Engineer: The target is a thioredoxin-like fold domain-containing protein from Rhipicephalinae ticks: MDMFAGKTLIRADGSEHPAEEVLCDVKLVALYFSAHWCPPCRHFTPILADAHAEAKEALAGCAEVVFVSLDRSKEDMVKYMEECHGNWYAIKYEDPWRE

The starting binder is a nanobody: QVQLVESGGGLVQAGGSLRLSCAASGIISRISRMGWYRQAPGKERELVAGISKLYDYTYYADSVKGRFTISRDNAKNTVYLQMNSLKPEDTAVYYCAAKLLREYEFGYWGQGTQVTVSS

The two are predicted to dock like this:
């Protein structure tokens, strides 16, 4: 939790969320390092999105995913999130923490 | 289901300007991108400009860069295309299109609005 203090997270729908507001009651946060240029990732991510949706419903929000992009452009990160990602959160592209 | 309604087309002299609008309704929370395509008689439909909800990321066809500007109004669920320095080659039917999250293709289209640029 402290690793996210003061950060603003984003979702594929363009909404922004203070990390403290959306992660404060979460028991498990999974960091998902991934990129659009990775074909196995593009195949897997929709499967993870479906599992995440089922888990959120069943576990009442006890677990959450935060995507950390390894993409080399904002355009690629945006396309990846739009096409493959679930209704979870991501570190902003410009965030130096991505390194 | 998403409905798209275009407006703002018309006849204009070369060098002039027009502003197209596209209002979206229905299941708009699922829209990831909106954009404009155009089709002149006897030609294939081509991309003009697009905008993503994420970061308001914009992109343009080379033929319109520097002349056209796409923008979005979140409160009205409306996308605009400001077309400046219009040329006769810009004459076409302009279509608004929307793509949903988790889809690879634009799945929703407006009926089109005619833009005619006279020389």
């Amino acid at each position: 939790m402290d690793m996210f203090a003061g950060k603003t997270l984003i979702r594929a729908d363009g909404s922004e969320h203070p990390a403290e507001e959306v992660l404060c009651d979460v028991k498990l946060v999974a960091l998902y390092f991934s990129a659009h240029w990775c074909p196995p990732c593009r195949h897997f991510t929709p499967i993870l999105a479906d599992a995440h949706a089922e888990a959120k419903e069943a576990l009442a929000g006890c677990a959450e995913v935060v995507f950390v992009s390894l993409d080399r452009s904002k355009e690629d990160m945006v396309k990846y999130m739009e096409e493959c990602h679930g209704n979870w959160y991501a570190i902003k592209y410009e965030d130096p923490w991505r390194e | 289901q998403v409905q798209l309604v275009e407006s703002g087309g018309g006849l204009v002299q070369a060098g002039g300007s027009l502003r197209l609008s596209c209002a979206a309704s229905g299941i708009i929370s699922r829209i990831s991108r909106m954009g404009w395509y155009r089709q002149a008689p006897g030609k294939e439909r081509e991309l003009v400009a697009g905008i993503s909800k994420l970061y308001d990321y914009t992109y343009y066809a080379d033929s319109v860069k520097g002349r056209f500007t796409i923008s979005r109004d979140n409160a009205k669920n409306t996308v605009y295309l400001q077309m400046n320095s219009l040329k006769p080659e810009d004459t076409a039917v302009y279509y608004c299109a929307a793509k949903l999250l988790r889809e690879y293709e634009f799945g929703y289209w407006g009926q089109g609005t005619q833009v005619t640029v006279s020389s």

Numbering runs sequentially along each chain, without an antibody scheme. Where does the nanobody sit?

Analyst: Mainly along the target's helical stretch from K74 to C84. Binder S32 and R33 in CDR1 and S52 in CDR2 gather around target E82. The rest of CDR2 covers target I10, E75, V78, M81 and Y93, while CDR3 reaches A12, P46, D50 and E83. All structures and outcomes here are computed, not measured.

Engineer: What happens with Y55E in CDR2 and R102Y in CDR3?

Analyst: That variant ranks worse than the parent, our best design so far. Y55 lies against target I10, K74, V78 and Y93, while R102 forms a salt bridge with D50 and hydrogen bonds to the P46 and E82 backbones. The mutant adopts another pose, with E55 pairing with target K56 and Y102 against D50, A51 and E54. These contacts apparently don't make up for the old ones.

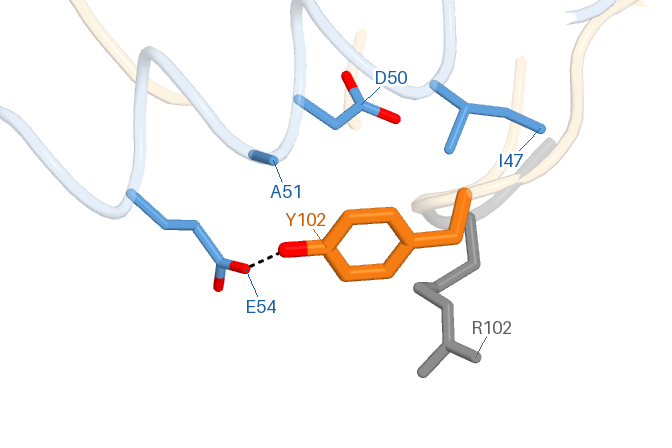
R102Y near target D50, A51 and E54, with the old binder overlaid on the new pose; old side chains are gray, new ones orange and target residues blue. These views use one predicted model apiece and draw its polar contacts as dashes; the text goes by what most predictions agree on, which may be fewer bonds.

Engineer: And R33Q with S52R?

Analyst: It ranks far worse, with no reliable pose. The parent holds target E82 through a salt bridge from R33 and a hydrogen bond from S52. Glutamine removes the first partner's charge, and an arginine at 52 seemingly cannot stand in for it.

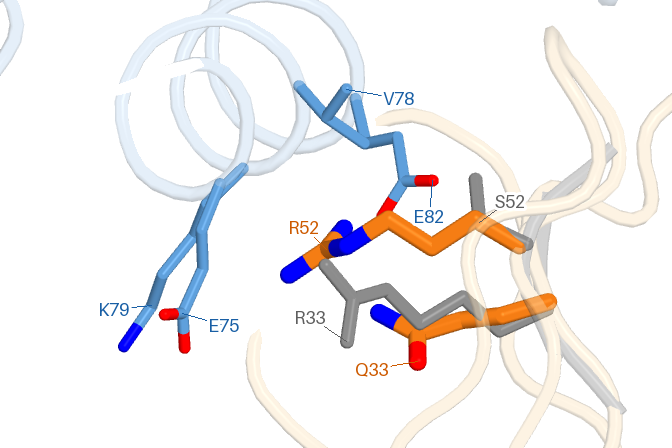
S52R and R33Q overlaid on the parent's pose, near target E75, V78, K79 and E82.

Engineer: How about S32Q with S52W?

Analyst: This pair is predicted to weaken binding greatly, and the binder's placement becomes uncertain. Both serines touch target E82. Enlarging them together may crowd that spot, though neither mutation can be blamed individually.

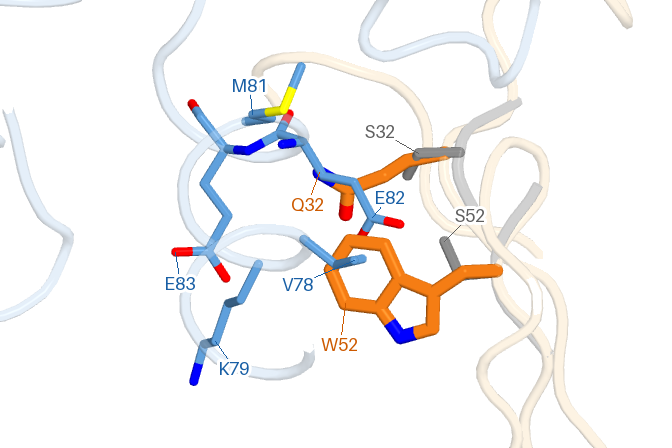
S52W and S32Q overlaid on the parent's pose, near target V78, K79, M81, E82 and E83.

Engineer: What do Y57G and Y104S do?

Analyst: The modelled interaction gets much weaker, and no dependable pose emerges. Binder Y57 rests against target E75 and hydrogen-bonds to it, while Y104 in CDR3 touches E83. Removing both rings takes away contact surface, and glycine may also loosen CDR2.

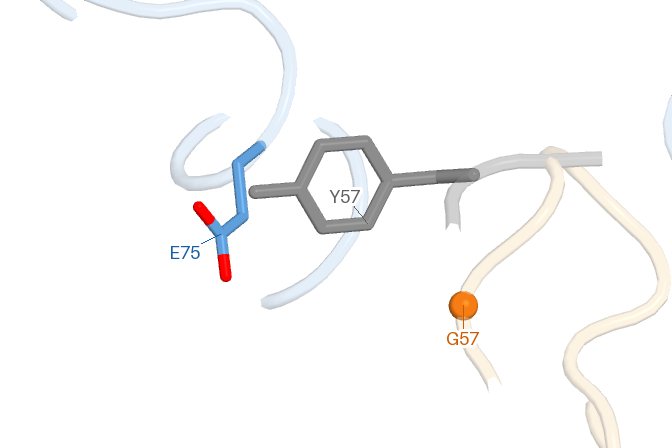
Y57G beside target E75.

Engineer: What about S52F with Y57F?

Analyst: This variant ranks far better and becomes the parent. Position 52 trades its hydrogen bond to target E82 for a ring lying across V78, K79 and E82. F57 gives up the hydrogen bond to E75 but now spans K74, E75 and V78. Valine and the hydrocarbon stems of these charged residues plausibly offer a good surface for nonpolar rings. Elsewhere, binder S32 gains a hydrogen bond to E82, S29 and R30 reach target N87, and Y104 leaves E83. The two mutations share the credit.

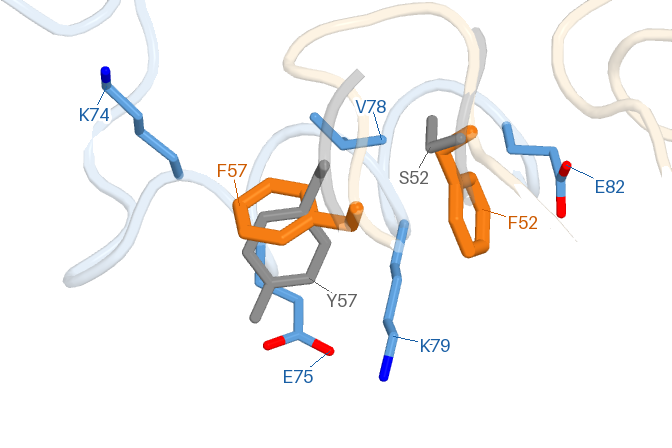
Y57F and S52F with target K74, E75, V78, K79 and E82.

Engineer: How does R30Q with L101S compare?

Analyst: The prediction is for much weaker binding. Q30 in CDR1 still touches target N87, as the arginine does. But L101 in CDR3 nestles against A12 and N87, whereas serine only grazes A12 and E82. The pose shifts, and binder S29 loses its hydrogen bond to N87. Losing leucine's nonpolar bulk is a plausible cause, although the lost charge at 30 could contribute.

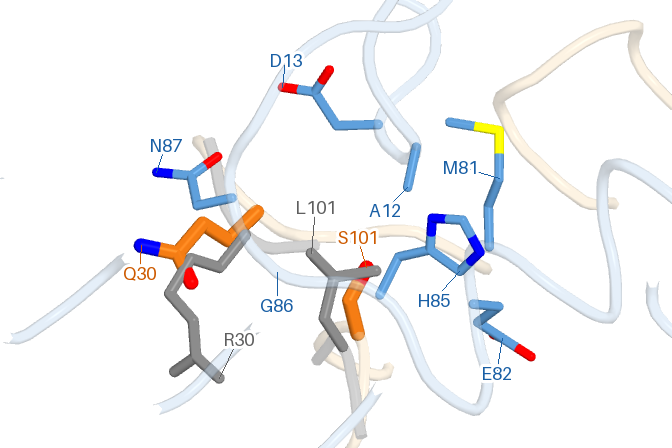
L101S and R30Q near target A12, E82 and N87.

Engineer: And S32Y with L101D?

Analyst: It ranks far worse, without a trustworthy pose. Tyrosine replaces a small hydrogen-bond partner of target E82, and aspartate puts a negative charge where leucine meets A12 and N87. Crowding and repulsion from nearby acidic residues are both possible.

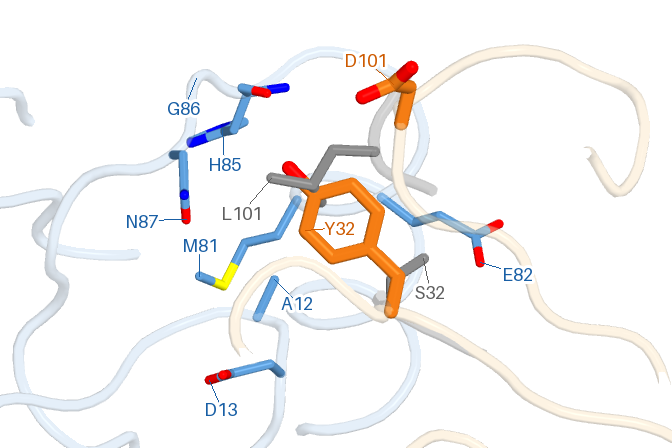
S32Y and L101D overlaid on the parent's pose, near target A12, D13, E82 and N87.

Engineer: What comes of S29D with Y104S?

Analyst: The pair is predicted to boost binding, and both mutations carry forward into the new parent. D29 in CDR1 keeps the serine's hydrogen bond to target N87 and adds a salt bridge with R11. Position 104 has no persistent target contact before or after. The new charge pair is therefore the likelier explanation, though no variant isolates it.

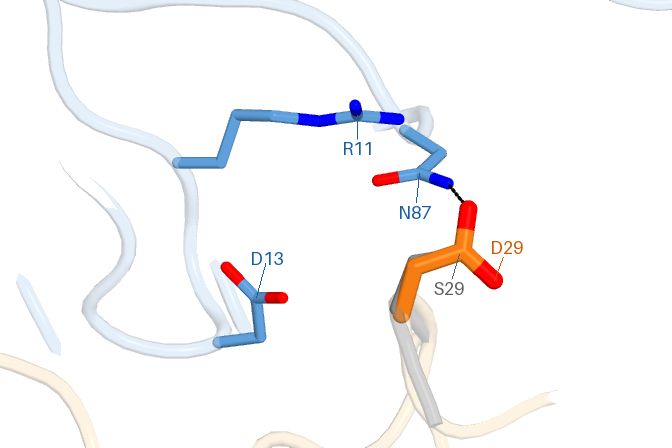
S29D with target R11, D13 and N87.

Engineer: What if CDR1 takes R30H and I31H?

Analyst: The modelled interaction becomes far weaker. H30 keeps the contact with target N87 and even adds a hydrogen bond. I31 only brushes A12 and D13, and H31 just D13. Binder Y55 also loses touch with target I10. These small differences don't explain so large a drop.

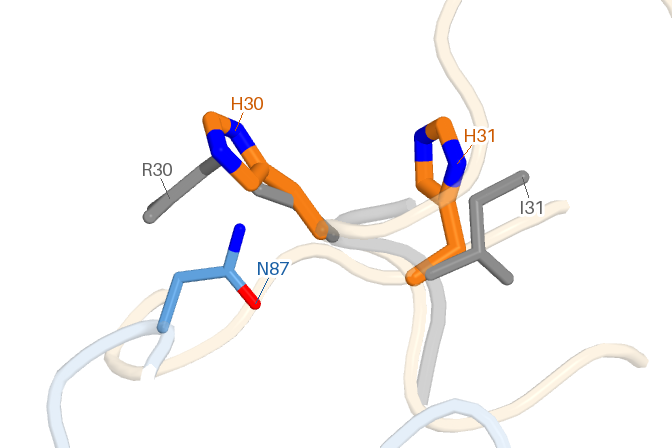
R30H and I31H near target N87.

Engineer: How do D29N and R33K fare?

Analyst: Together they are predicted to diminish binding. N29 loses the salt bridge to target R11 and the hydrogen bond to N87. K33 touches E82 but lacks the arginine's salt bridge. Binder S32 also lets go of E82, and R102 of the P46 backbone, although L101 gains H85 and G86. Even similar side chains seem unable to maintain this polar network.

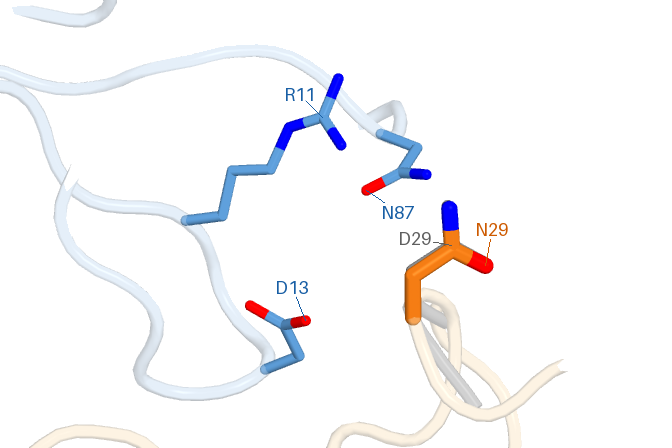
D29N with target R11, D13 and N87.

Engineer: What about S32T with L101D?

Analyst: That variant is predicted to bind far more weakly. T32 preserves the hydrogen bond to target E82 and adds contact with A12. D101, however, only skims E82 and H85, where leucine sits against A12, E82 and N87. Binder D29 and R30 also lose their hold on R11 and N87. I suspect the aspartate, since every variant with a polar residue at 101 fares badly, but each carries a second mutation.

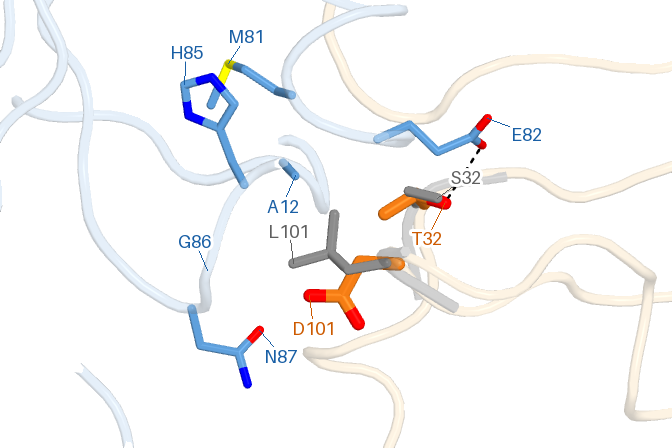
L101D and S32T near target A12, E82, H85 and N87.

Engineer: And S32Y with Y55R?

Analyst: It ranks far worse, and its position on the target is unresolved. The parent's Y55 covers target I10, K74, V78 and Y93 and hydrogen-bonds to the Y93 backbone. Arginine may suit that largely nonpolar patch poorly, especially beside K74. Tyrosine at 32 may also crowd E82.

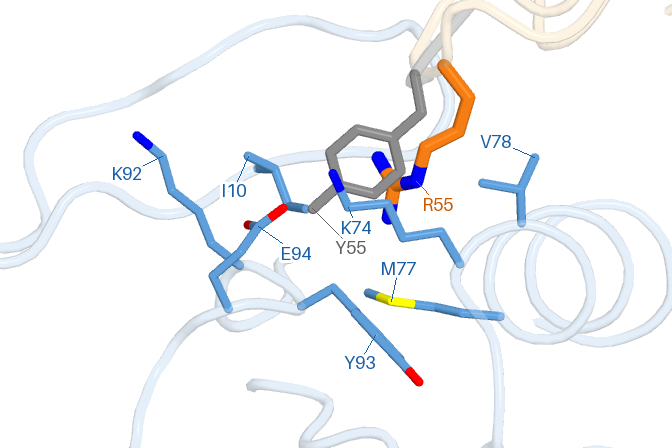
Y55R overlaid on the parent's pose, near target I10, K74, V78 and Y93.

Engineer: What do F52Y and L54I do in CDR2?

Analyst: The modelled interaction gets weaker. Y52 retains target V78 and E82 but loses K79. I54 retains I10, A12, V78 and M81 but loses G14. An added hydroxyl and a relocated branch each seem to loosen the fit, though their effects can't be separated.

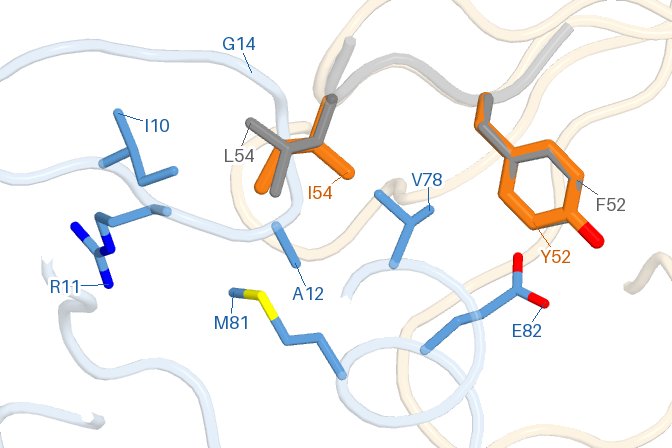
L54I and F52Y with target I10, A12, G14, V78, M81 and E82.

Engineer: How about F57K with R102K?

Analyst: These are predicted to weaken binding sharply, leaving no credible pose. Lysine at 57 replaces the ring on target K74, E75 and V78. R102 touches A49, C84 and H85, pairs with D50 and hydrogen-bonds to the P46 backbone. Lysine keeps its charge but lacks the broad guanidinium group that may serve D50 and P46 together.

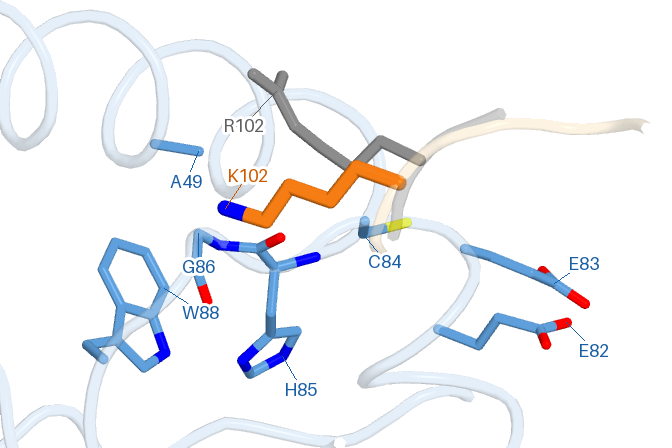
R102K overlaid on the parent's pose, near target A49, E82, C84 and H85.

Engineer: And F57Y with R102G?

Analyst: This variant ranks far worse, and its pose is uncertain too. Tyrosine at 57 is compatible with this site in the starting design, so suspicion falls more on G102. Glycine cannot reach target D50, and its flexibility may disturb the backbone hydrogen bond between position 102 and E82.

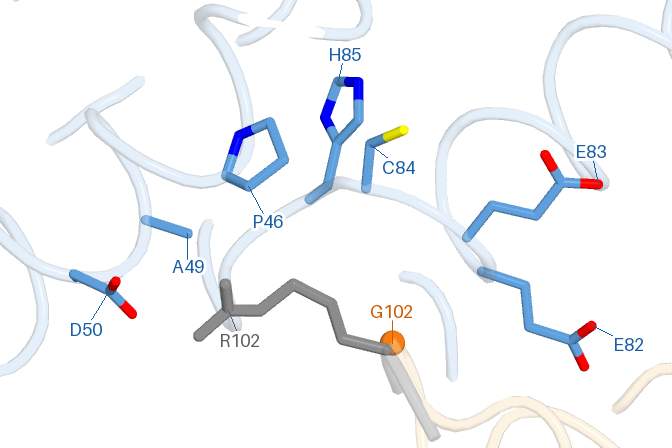
R102G overlaid on the parent's pose, near target P46, A49, D50 and E82.

Engineer: What happens with F52Y and K53R?

Analyst: Predicted binding is far weaker, with no convincing placement. The parent's F52 lies on target V78, K79 and E82, and K53 touches D13. F52Y costs less when paired with L54I, so arginine at 53 may add a penalty, but the contacts don't reveal why.

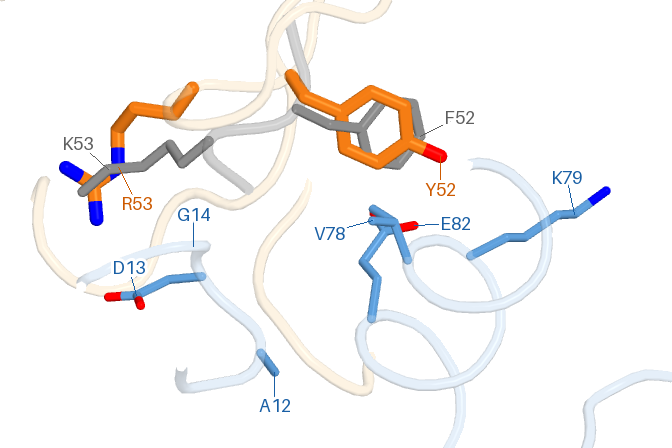
F52Y and K53R overlaid on the parent's pose, near target D13, V78, K79 and E82.

Engineer: Which design is best overall?

Analyst: The one carrying S29D, S52F, Y57F and Y104S. It ranks far better than the start, and its interface is predicted with confidence.

Its sequence is: QVQLVESGGGLVQAGGSLRLSCAASGIIDRISRMGWYRQAPGKERELVAGIFKLYDFTYYADSVKGRFTISRDNAKNTVYLQMNSLKPEDTAVYYCAAKLLRESEFGYWGQGTQVTVSS

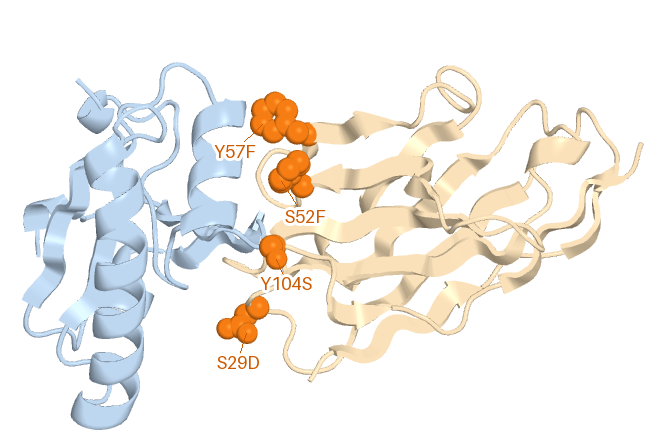
The final complex, with the target pale blue, the binder pale orange and side chains that differ from the start as orange spheres.

Engineer: So what does this target want from a binder?

Analyst: The predictions favor a nonpolar CDR2 face around target V78: phenylalanines at 52 and 57, leucine at 54 reaching I10 and M81, and tyrosine at 55 bonding to the Y93 backbone. Target E82 is the polar hub, held by a small hydroxyl side chain at binder 32 and salt bridges from R33 and K99. Around it, they favor aspartate at 29 for target R11 and N87, leucine at 101 against A12, and arginine at 102 for D50 and P46. Position 104 needs no ring in this pose.

Because mutations come in pairs, the warnings are inferences. The predictions disfavor large residues at 32, charges at 55 or 57, small polar residues at 101, and replacing R30, R33 or R102. Even conservative swaps, such as tyrosine at 52, isoleucine at 54 or arginine at 53, appear in variants that rank worse.